# Fitting a nanobody to a helical surface

A helical surface that mixes small nonpolar side chains with amides and charged groups sets a binder an awkward task. Burying the nonpolar parts is favourable, but any polar group covered along the way loses its water and needs a new hydrogen-bond partner. That is the problem facing a 124-residue nanobody against a thiamine-binding protein domain-containing protein from Pseudomonadota.

Target sequence: MSADLHLHELHMAHPSFSRSRRLRPAFLSLSLLACGAAWAQQAPSAVASPAPSRHMIAEIQVIPRPAGTSNDRYKHVDAAIAVIQGSGLKYEVHGLGTVIEGPPEKIWPLLQAVHQATLEAGAERNLSMIKVSSGAEPGGPRVDDLVRKFRK

Starting nanobody: EVQLVESGGGVVQPGGSLRLSCAASGFSIVAYYLYWYRQAAGIERELIASIGVAGKTKYVDSVKGRFTISRDNSENTMYLQMNSLRAEDTGLYYCAAGWVTSDSSSDPEDAAYWGQGTLVTVSS

Predicted structure:
Amino acid sequence: MSADLHLHELHMAHPSFSRSRRLRPAFLSLSLLACGAAWAQQAPSAVASPAPSRHMIAEIQVIPRPAGTSNDRYKHVDAAIAVIQGSGLKYEVHGLGTVIEGPPEKIWPLLQAVHQATLEAGAERNLSMIKVSSGAEPGGPRVDDLVRKFRK
Amino acid sequence: EVQLVESGGGVVQPGGSLRLSCAASGFSIVAYYLYWYRQAAGIERELIASIGVAGKTKYVDSVKGRFTISRDNSENTMYLQMNSLRAEDTGLYYCAAGWVTSDSSSDPEDAAYWGQGTLVTVSS
Repeated sequence: MSADLHLHELHMAHPSFSRSRRLRPAFLSLSLLACGAAWAQQAPSAVASPAPSRHMIAEIQVIPRPAGTSNDRYKHVDAAIAVIQGSGLKYEVHGLGTVIEGPPEKIWPLLQAVHQATLEAGAERNLSMIKVSSGAEPGGPRVDDLVRKFRK
Repeated sequence: EVQLVESGGGVVQPGGSLRLSCAASGFSIVAYYLYWYRQAAGIERELIASIGVAGKTKYVDSVKGRFTISRDNSENTMYLQMNSLRAEDTGLYYCAAGWVTSDSSSDPEDAAYWGQGTLVTVSS
């Protein structure tokens, strides 16, 4: 129950110096040019391939209430898994959760979206249990490298 | 820098089709609700379509059945497929991204990022 905001009236009232944010795009475009020029000079095609990104392994379990509907008992869980499936990241679904791996800048927003997907699908509440592992150096071990010797 | 950039606008005859793209840079669209707005000359900007983090879509009645919003999280891009275009579809089309609570997936006032717009003209 936040304070009521009447956006139409706010538009009329010129709090759009709060529009907000910004009649100052002119200043932002100057900043953009400076950054762009520096990186354009760096395009020293000497780099044949990009350096490996930092690698993160995550596991997420969603526990939505309810887990689904009477006609589709796991609808809300399945919605969360579908977000992972559409992410383009490598993943593996297990009985108590899903393991996902990739760069941290993709993993963190994905975890947030997976949690929210249960609520979007119709759950009244959701508990997510998340484990994350990352190293300080790029190129850390992959899930397959960690578990291969134990398969079969 | 955070940006949303629309492309794919142009001139098309009535009954034709266009596909608009909205590419995001500087942030990931994965955790955002995404929106398309349309502004015709002399009219306030109107929300015409939205898509949630799990792909739940909503449309205003005037475009329902003709327009399809979609998202490709792996390409960090949202699309609007516009079919059976009419003269009244002419206008400036904006994409937007917003962090939303469970009740605000279609609320245009929660948009955090906006594109500059791409012009669509439907004329014979």

All structures and binding effects here are computed, not measured. Residues are numbered sequentially along each chain, without an antibody numbering scheme. Each mutant is built on and compared with the template, meaning the best design so far.

At the start, the nanobody's first binding loop, CDR1, gathers around target Pro109. CDR2 meets target Gln116, Ala117 and Glu120, while CDR3 contributes Trp99 against target Gln112.

## W99I and E109M

Together, the CDR3 edits W99I and E109M are predicted to leave binding about the same. The broad ring of Trp99 rests against target Gln112, which the smaller Ile99 only grazes. Binder position 109 makes no lasting contact as either residue.

The nanobody shifts and its Val30 leaves target Pro109. The tryptophan appears dispensable, but neither edit is kept.

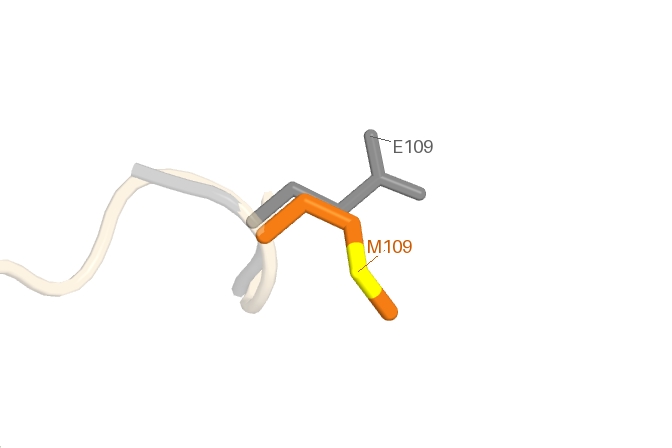
E109M has no target residue near enough to draw; close-ups show old side chains in gray, new ones in orange and target residues in blue. Throughout, dashed lines are the polar contacts of just the one model drawn; the discussion ignores those that don't recur across predictions.

## S28T

S28T in CDR1 is expected to make little difference to binding. Threonine keeps serine's hydroxyl and adds a methyl group. Although the pose moves, both residues lie against target Pro109, so the methyl seems to find nothing new. The template stays as it is.

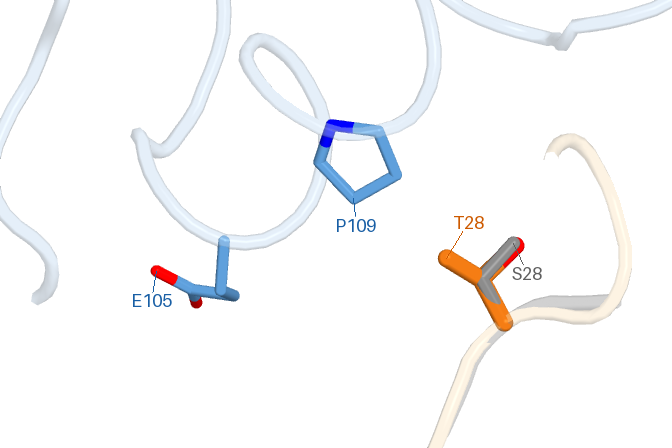
S28T is shown beside target Glu105 and Pro109.

## A31L

A31L, also in CDR1, is predicted to weaken binding. Ala31 tucks against target Pro109 and Gln112, whereas the leucine mutant cannot be placed reliably on the target. A branched side chain may be too bulky for a spot that suits a methyl group. Alanine stays.

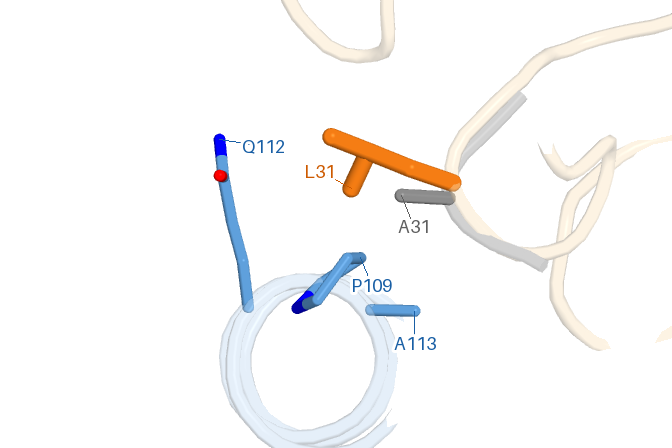
A31L appears with target Pro109, Gln112 and Ala113.

## S28T and S104F

Pairing S28T with S104F in CDR3 is predicted to improve binding. Thr28 keeps serine's contact with target Pro109, and neither Ser104 nor Phe104 touches the target steadily. The gains come elsewhere as the nanobody resettles: its Gly55 backbone hydrogen-bonds to target Glu120, and its Val100 meets target Gln116.

Since S28T alone is neutral, S104F seems to make the difference, perhaps by influencing how CDR3 sits. Both edits enter the template.

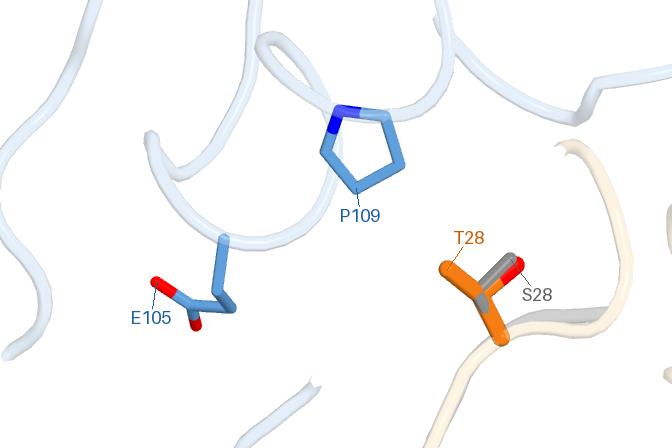
The S28T edit is drawn with target Glu105 and Pro109.

## Y32F

Predicted binding is essentially unchanged by Y32F. The edit removes a hydroxyl from a CDR1 ring that has no stable target contact in either form. The pose adjusts and the backbone of binder Gly52 gains a hydrogen bond to target Glu120, with no evident net benefit. Tyr32 is retained.

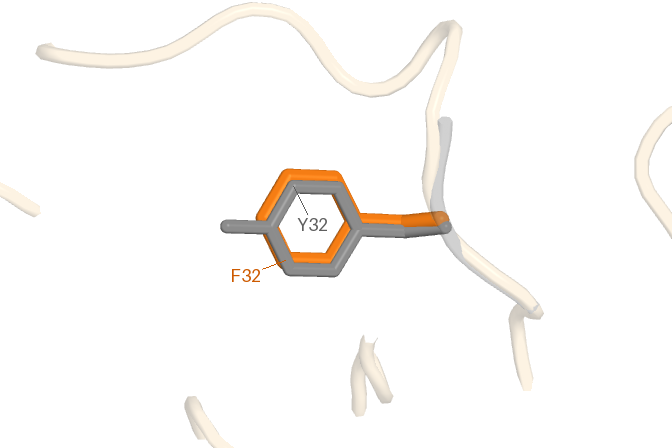
Y32F is shown with no target residue in drawing range.

## A31S, Y33L and G52L

The combination of A31S, Y33L and G52L is expected to hurt binding badly. In the template, Ala31 leans on target Pro109, while Tyr33 in CDR1 and Gly52 in CDR2 just brush target Glu120. The mutant has no dependable pose.

Serine brings polarity to a nonpolar contact, and leucine restricts a backbone that glycine leaves flexible. Either could matter, as could losing the aromatic ring, but the effects cannot be separated. All three edits are dropped.

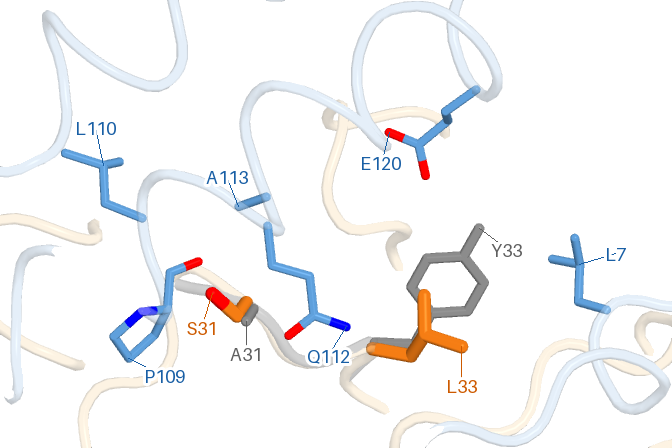
A31S and Y33L are overlaid on the earlier pose with target Leu7, Pro109, Leu110, Gln112, Ala113 and Glu120.

## W99Q

W99Q is predicted to strengthen binding. Where Trp99 presses against target Gln112, Gln99 hardly reaches it, and the nanobody moves. Binder Thr28 leaves target Pro109, while binder Val30 trades target Pro109 and Leu110 for Val83, Gly86 and Ser87.

The benefit may come from this new seat for CDR1. Shrinking the side chain may not be enough, since isoleucine here brings no gain, albeit alongside E109M. A polar amide could better suit a position so loosely engaged with the target. This mutant becomes the template.

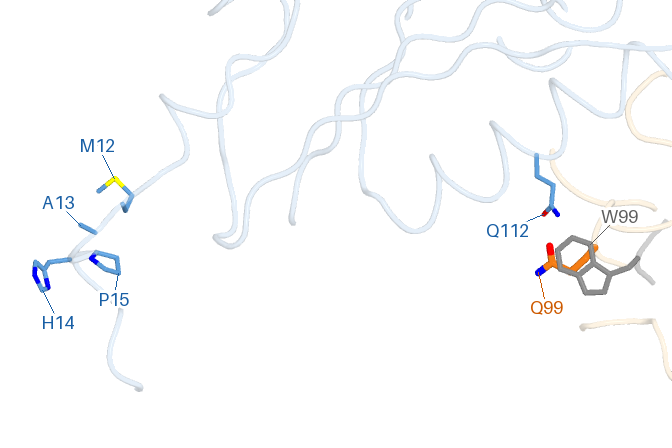
W99Q is shown with target Met12, Ala13, His14, Pro15 and Gln112.

## I29F

With I29F, binding is expected to stay much the same. Neither side chain at this CDR1 position engages the target consistently. The pose changes and binder Val100 slips off target Gln112 and Ala113, apparently at little overall cost. The edit is not adopted.

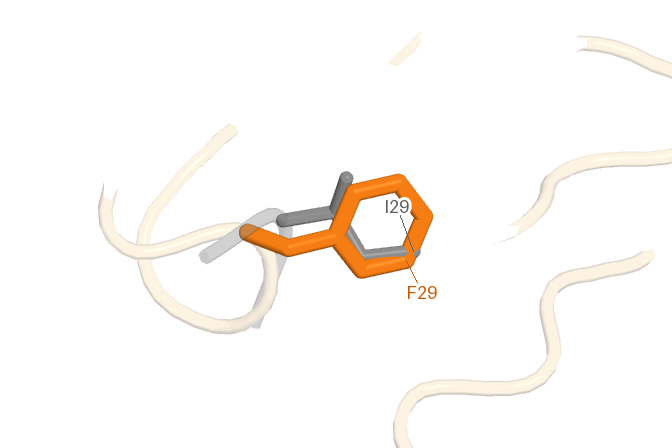
I29F has no target residue close enough to display.

## V30Y and V53K

V30Y and V53K together are predicted to impair binding severely. Binder Val30 nestles against target Val83, Gly86 and Ser87. Binder Val53 covers target Ala113 and Ala117 while its backbone hydrogen-bonds to Glu120. With both replaced, no convincing pose emerges.

Compact valines plausibly fit these patches better than a large ring or a charge that is costly to bury, though either edit could be responsible. The template keeps both valines.

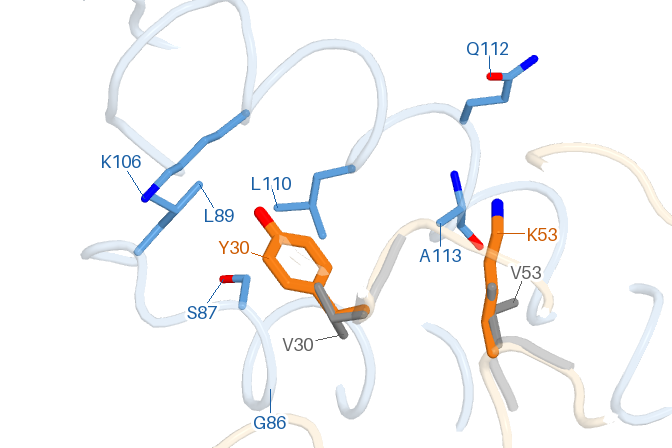
V30Y and V53K are laid onto the earlier pose beside target Gly86, Ser87, Leu89, Lys106, Leu110, Gln112 and Ala113.

## G98E

G98E is expected neither to help nor to hurt. It adds a negative charge to CDR3 and the pose shifts, but Glu98, like the glycine before it, finds no steady partner on the target. The template is unchanged.

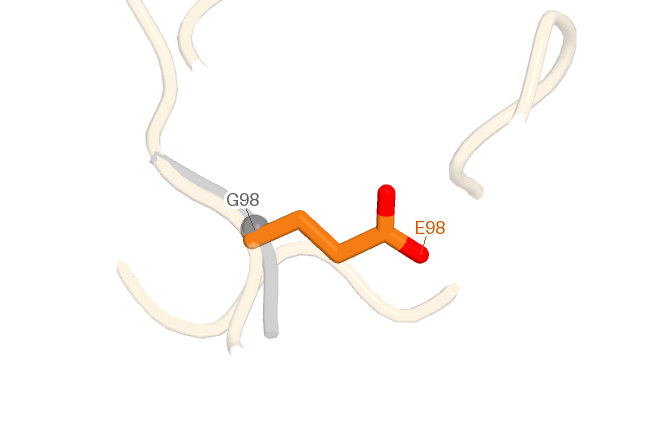
G98E is shown without target residues, as none is near enough.

## Y32S, A54Y and V100S

A mutant carrying Y32S, A54Y and V100S is predicted to weaken binding greatly. Tyr54 keeps alanine's contacts with target Ala117 and Glu120, including the backbone hydrogen bond, and adds Ala79 and Ala121. Ser32, however, loses tyrosine's faint touch on target Pro109, and Ser100 gives up valine's hold on target Gln112, Ala113 and Gln116.

CDR1 also slides back toward target Pro109 and Gln112, taking Val30 off the patch around target Val83. Lost valine packing could outweigh the tyrosine's added reach, but no edit is isolated. None is kept.

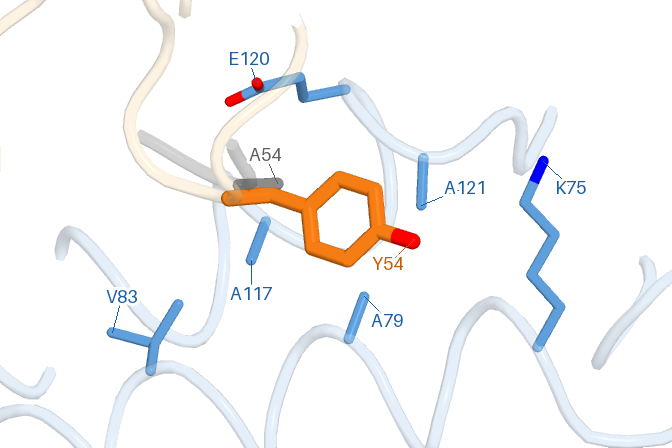
A54Y appears among target Lys75, Ala79, Val83, Ala117, Glu120 and Ala121.

## I29F, G98E and A112D

Combining I29F and G98E with the CDR3 edit A112D is expected to help binding. None of these binder positions holds a target contact before or after, yet the interface rearranges. Binder Val53 moves from target Ala113 to Val83, binder Gln99 settles on target Pro109, and the backbone of binder Ser102 hydrogen-bonds to target Gln116.

I29F and G98E are each neutral alone, so the gain may need A112D or the combination, presumably acting through loop shape. All three join the template.

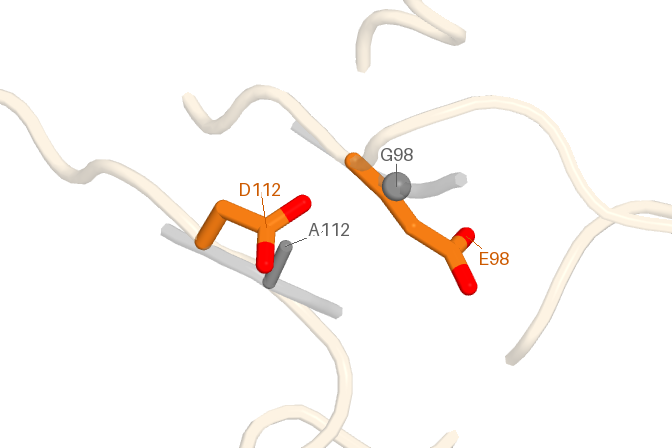
A112D and G98E are shown with no target residue close enough to draw.

## A54Q and K56Y

The CDR2 edits A54Q and K56Y are predicted to weaken binding sharply. Ala54 fits against target Ala117, Glu120 and Ala121, Lys56 lies along that glutamate, and both hydrogen-bond to it through their backbones. The mutant yields no trustworthy pose.

Glutamine may crowd the helix, while tyrosine removes a positive charge beside an acidic residue. Their shares of the loss are unknown, and both edits are discarded.

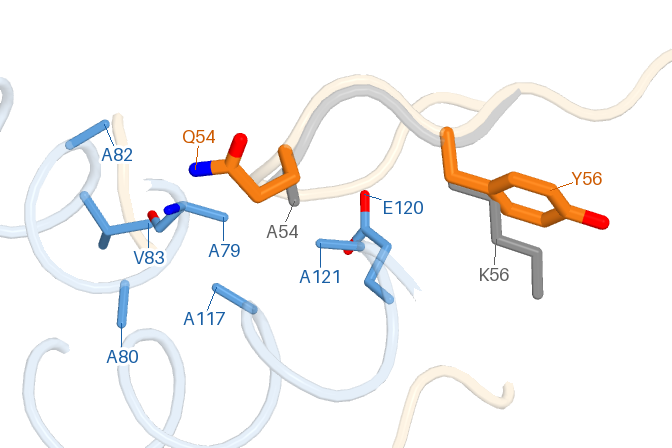
A54Q and K56Y are overlaid on the earlier pose with target Ala79, Ala80, Ala82, Val83, Ala117, Glu120 and Ala121.

## A31L on the current template

In this background, A31L is predicted to impair binding greatly. Ala31 touches target Pro109, and Leu31 extends to Leu110 and Ala113 as well, in a shifted pose. The added contacts do not explain the loss. Still, leucine is now unfavourable on two templates, suggesting that making room for it compromises the wider fit. Ala31 remains.

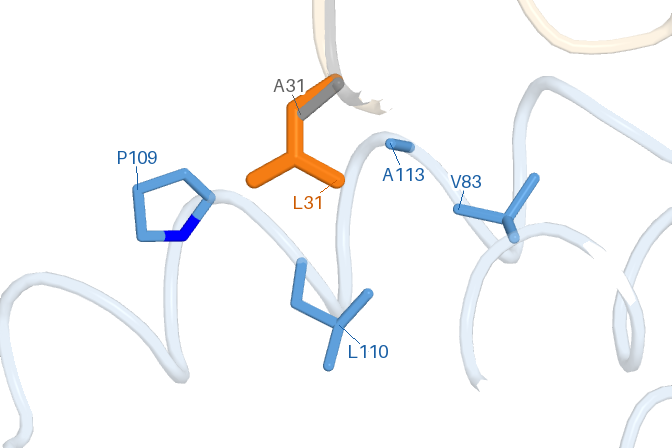
A31L is drawn with target Val83, Pro109, Leu110 and Ala113.

## G52M, A54Y and V100L

G52M, A54Y and V100L are together expected to hurt binding severely. In the template, Gly52 skims target Glu120 and Ala54 sits close against the same helix. Val100 covers target Gln112, Ala113 and Gln116, with a backbone hydrogen bond to Gln112.

The mutant cannot be positioned with confidence. Every edit adds bulk, so crowding is plausible, though its source is unclear. The template stands.

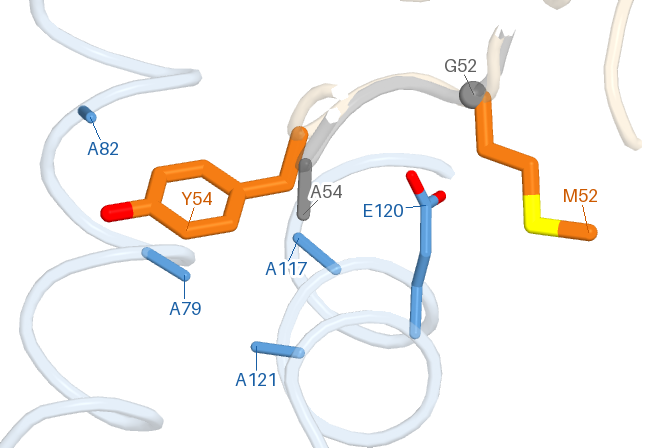
A54Y and G52M are placed on the earlier pose near target Ala79, Ala82, Ala117, Glu120 and Ala121.

## G52F

On its own, G52F is predicted to impair binding. Phe52 lies against target Glu120, which glycine scarcely reaches. But the nanobody shifts: its Val53 loses target Val83, and its Val100 and Ser102 lose their backbone hydrogen bonds to target Gln112 and Gln116. The local contact seems to come at the expense of the fit elsewhere, and glycine is kept.

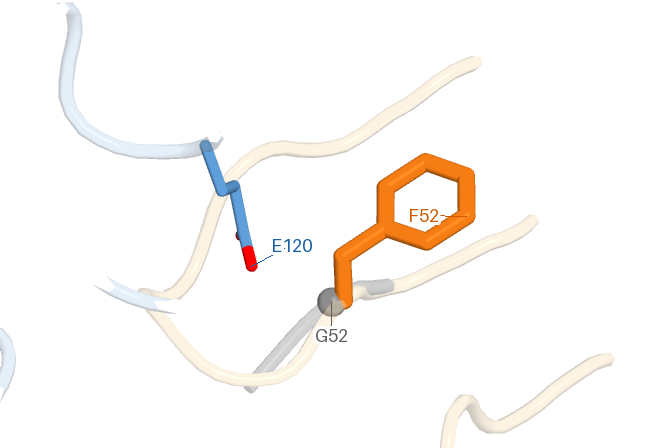
G52F is shown next to target Glu120.

## The resulting design

The best design overall comes from the I29F, G98E and A112D mutant, which also inherits S28T, S104F and W99Q. Together these edits are predicted to improve binding greatly over the start, with a confidently modelled interface. Of the edited residues, only Gln99 contacts the target steadily.

Final sequence: EVQLVESGGGVVQPGGSLRLSCAASGFTFVAYYLYWYRQAAGIERELIASIGVAGKTKYVDSVKGRFTISRDNSENTMYLQMNSLRAEDTGLYYCAAEQVTSDFSSDPEDADYWGQGTLVTVSS

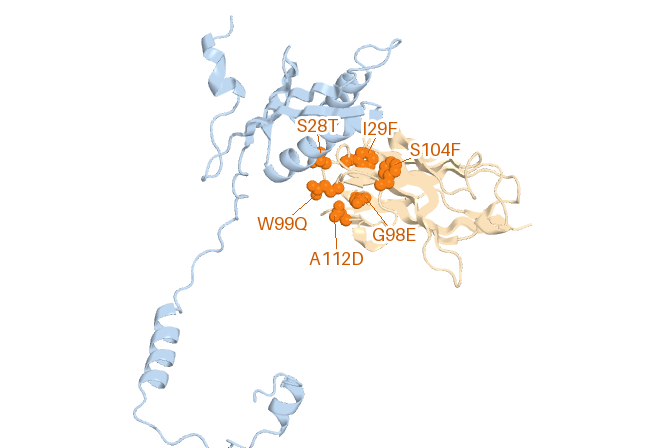
The whole final complex shows the target in pale blue, the nanobody in pale orange and the side chains that differ from the start as orange spheres.

## What this target wants from a binder

The predictions favour compact nonpolar side chains against the helices. In CDR1, Val30 covers target Val83, Gly86 and Ser87, and Ala31 meets target Pro109. In CDR2, Val53 and Ala54 share target Ala117 and reach Val83 and Ala121 respectively. In CDR3, Val100 spans target Gln112, Ala113 and Gln116, while glutamine is preferred to tryptophan at position 99, beside target Pro109.

The modelled hydrogen bonds come from the binder's backbone. Val53, Ala54, Gly55 and Lys56 hold target Glu120, with Lys56 also packing against it. Binder Val100 and Ser102 bond to target Gln112 and Gln116 respectively.

Single edits argue for avoiding bulk at binder positions 31 and 52, even when it adds contacts. Larger or more polar replacements at 30, 53, 54 and 100, and tyrosine at 56, also look risky, though they appear only in combinations. The predictions favour keeping the close-fitting residues small and exploring nearby loop positions that may change how they sit.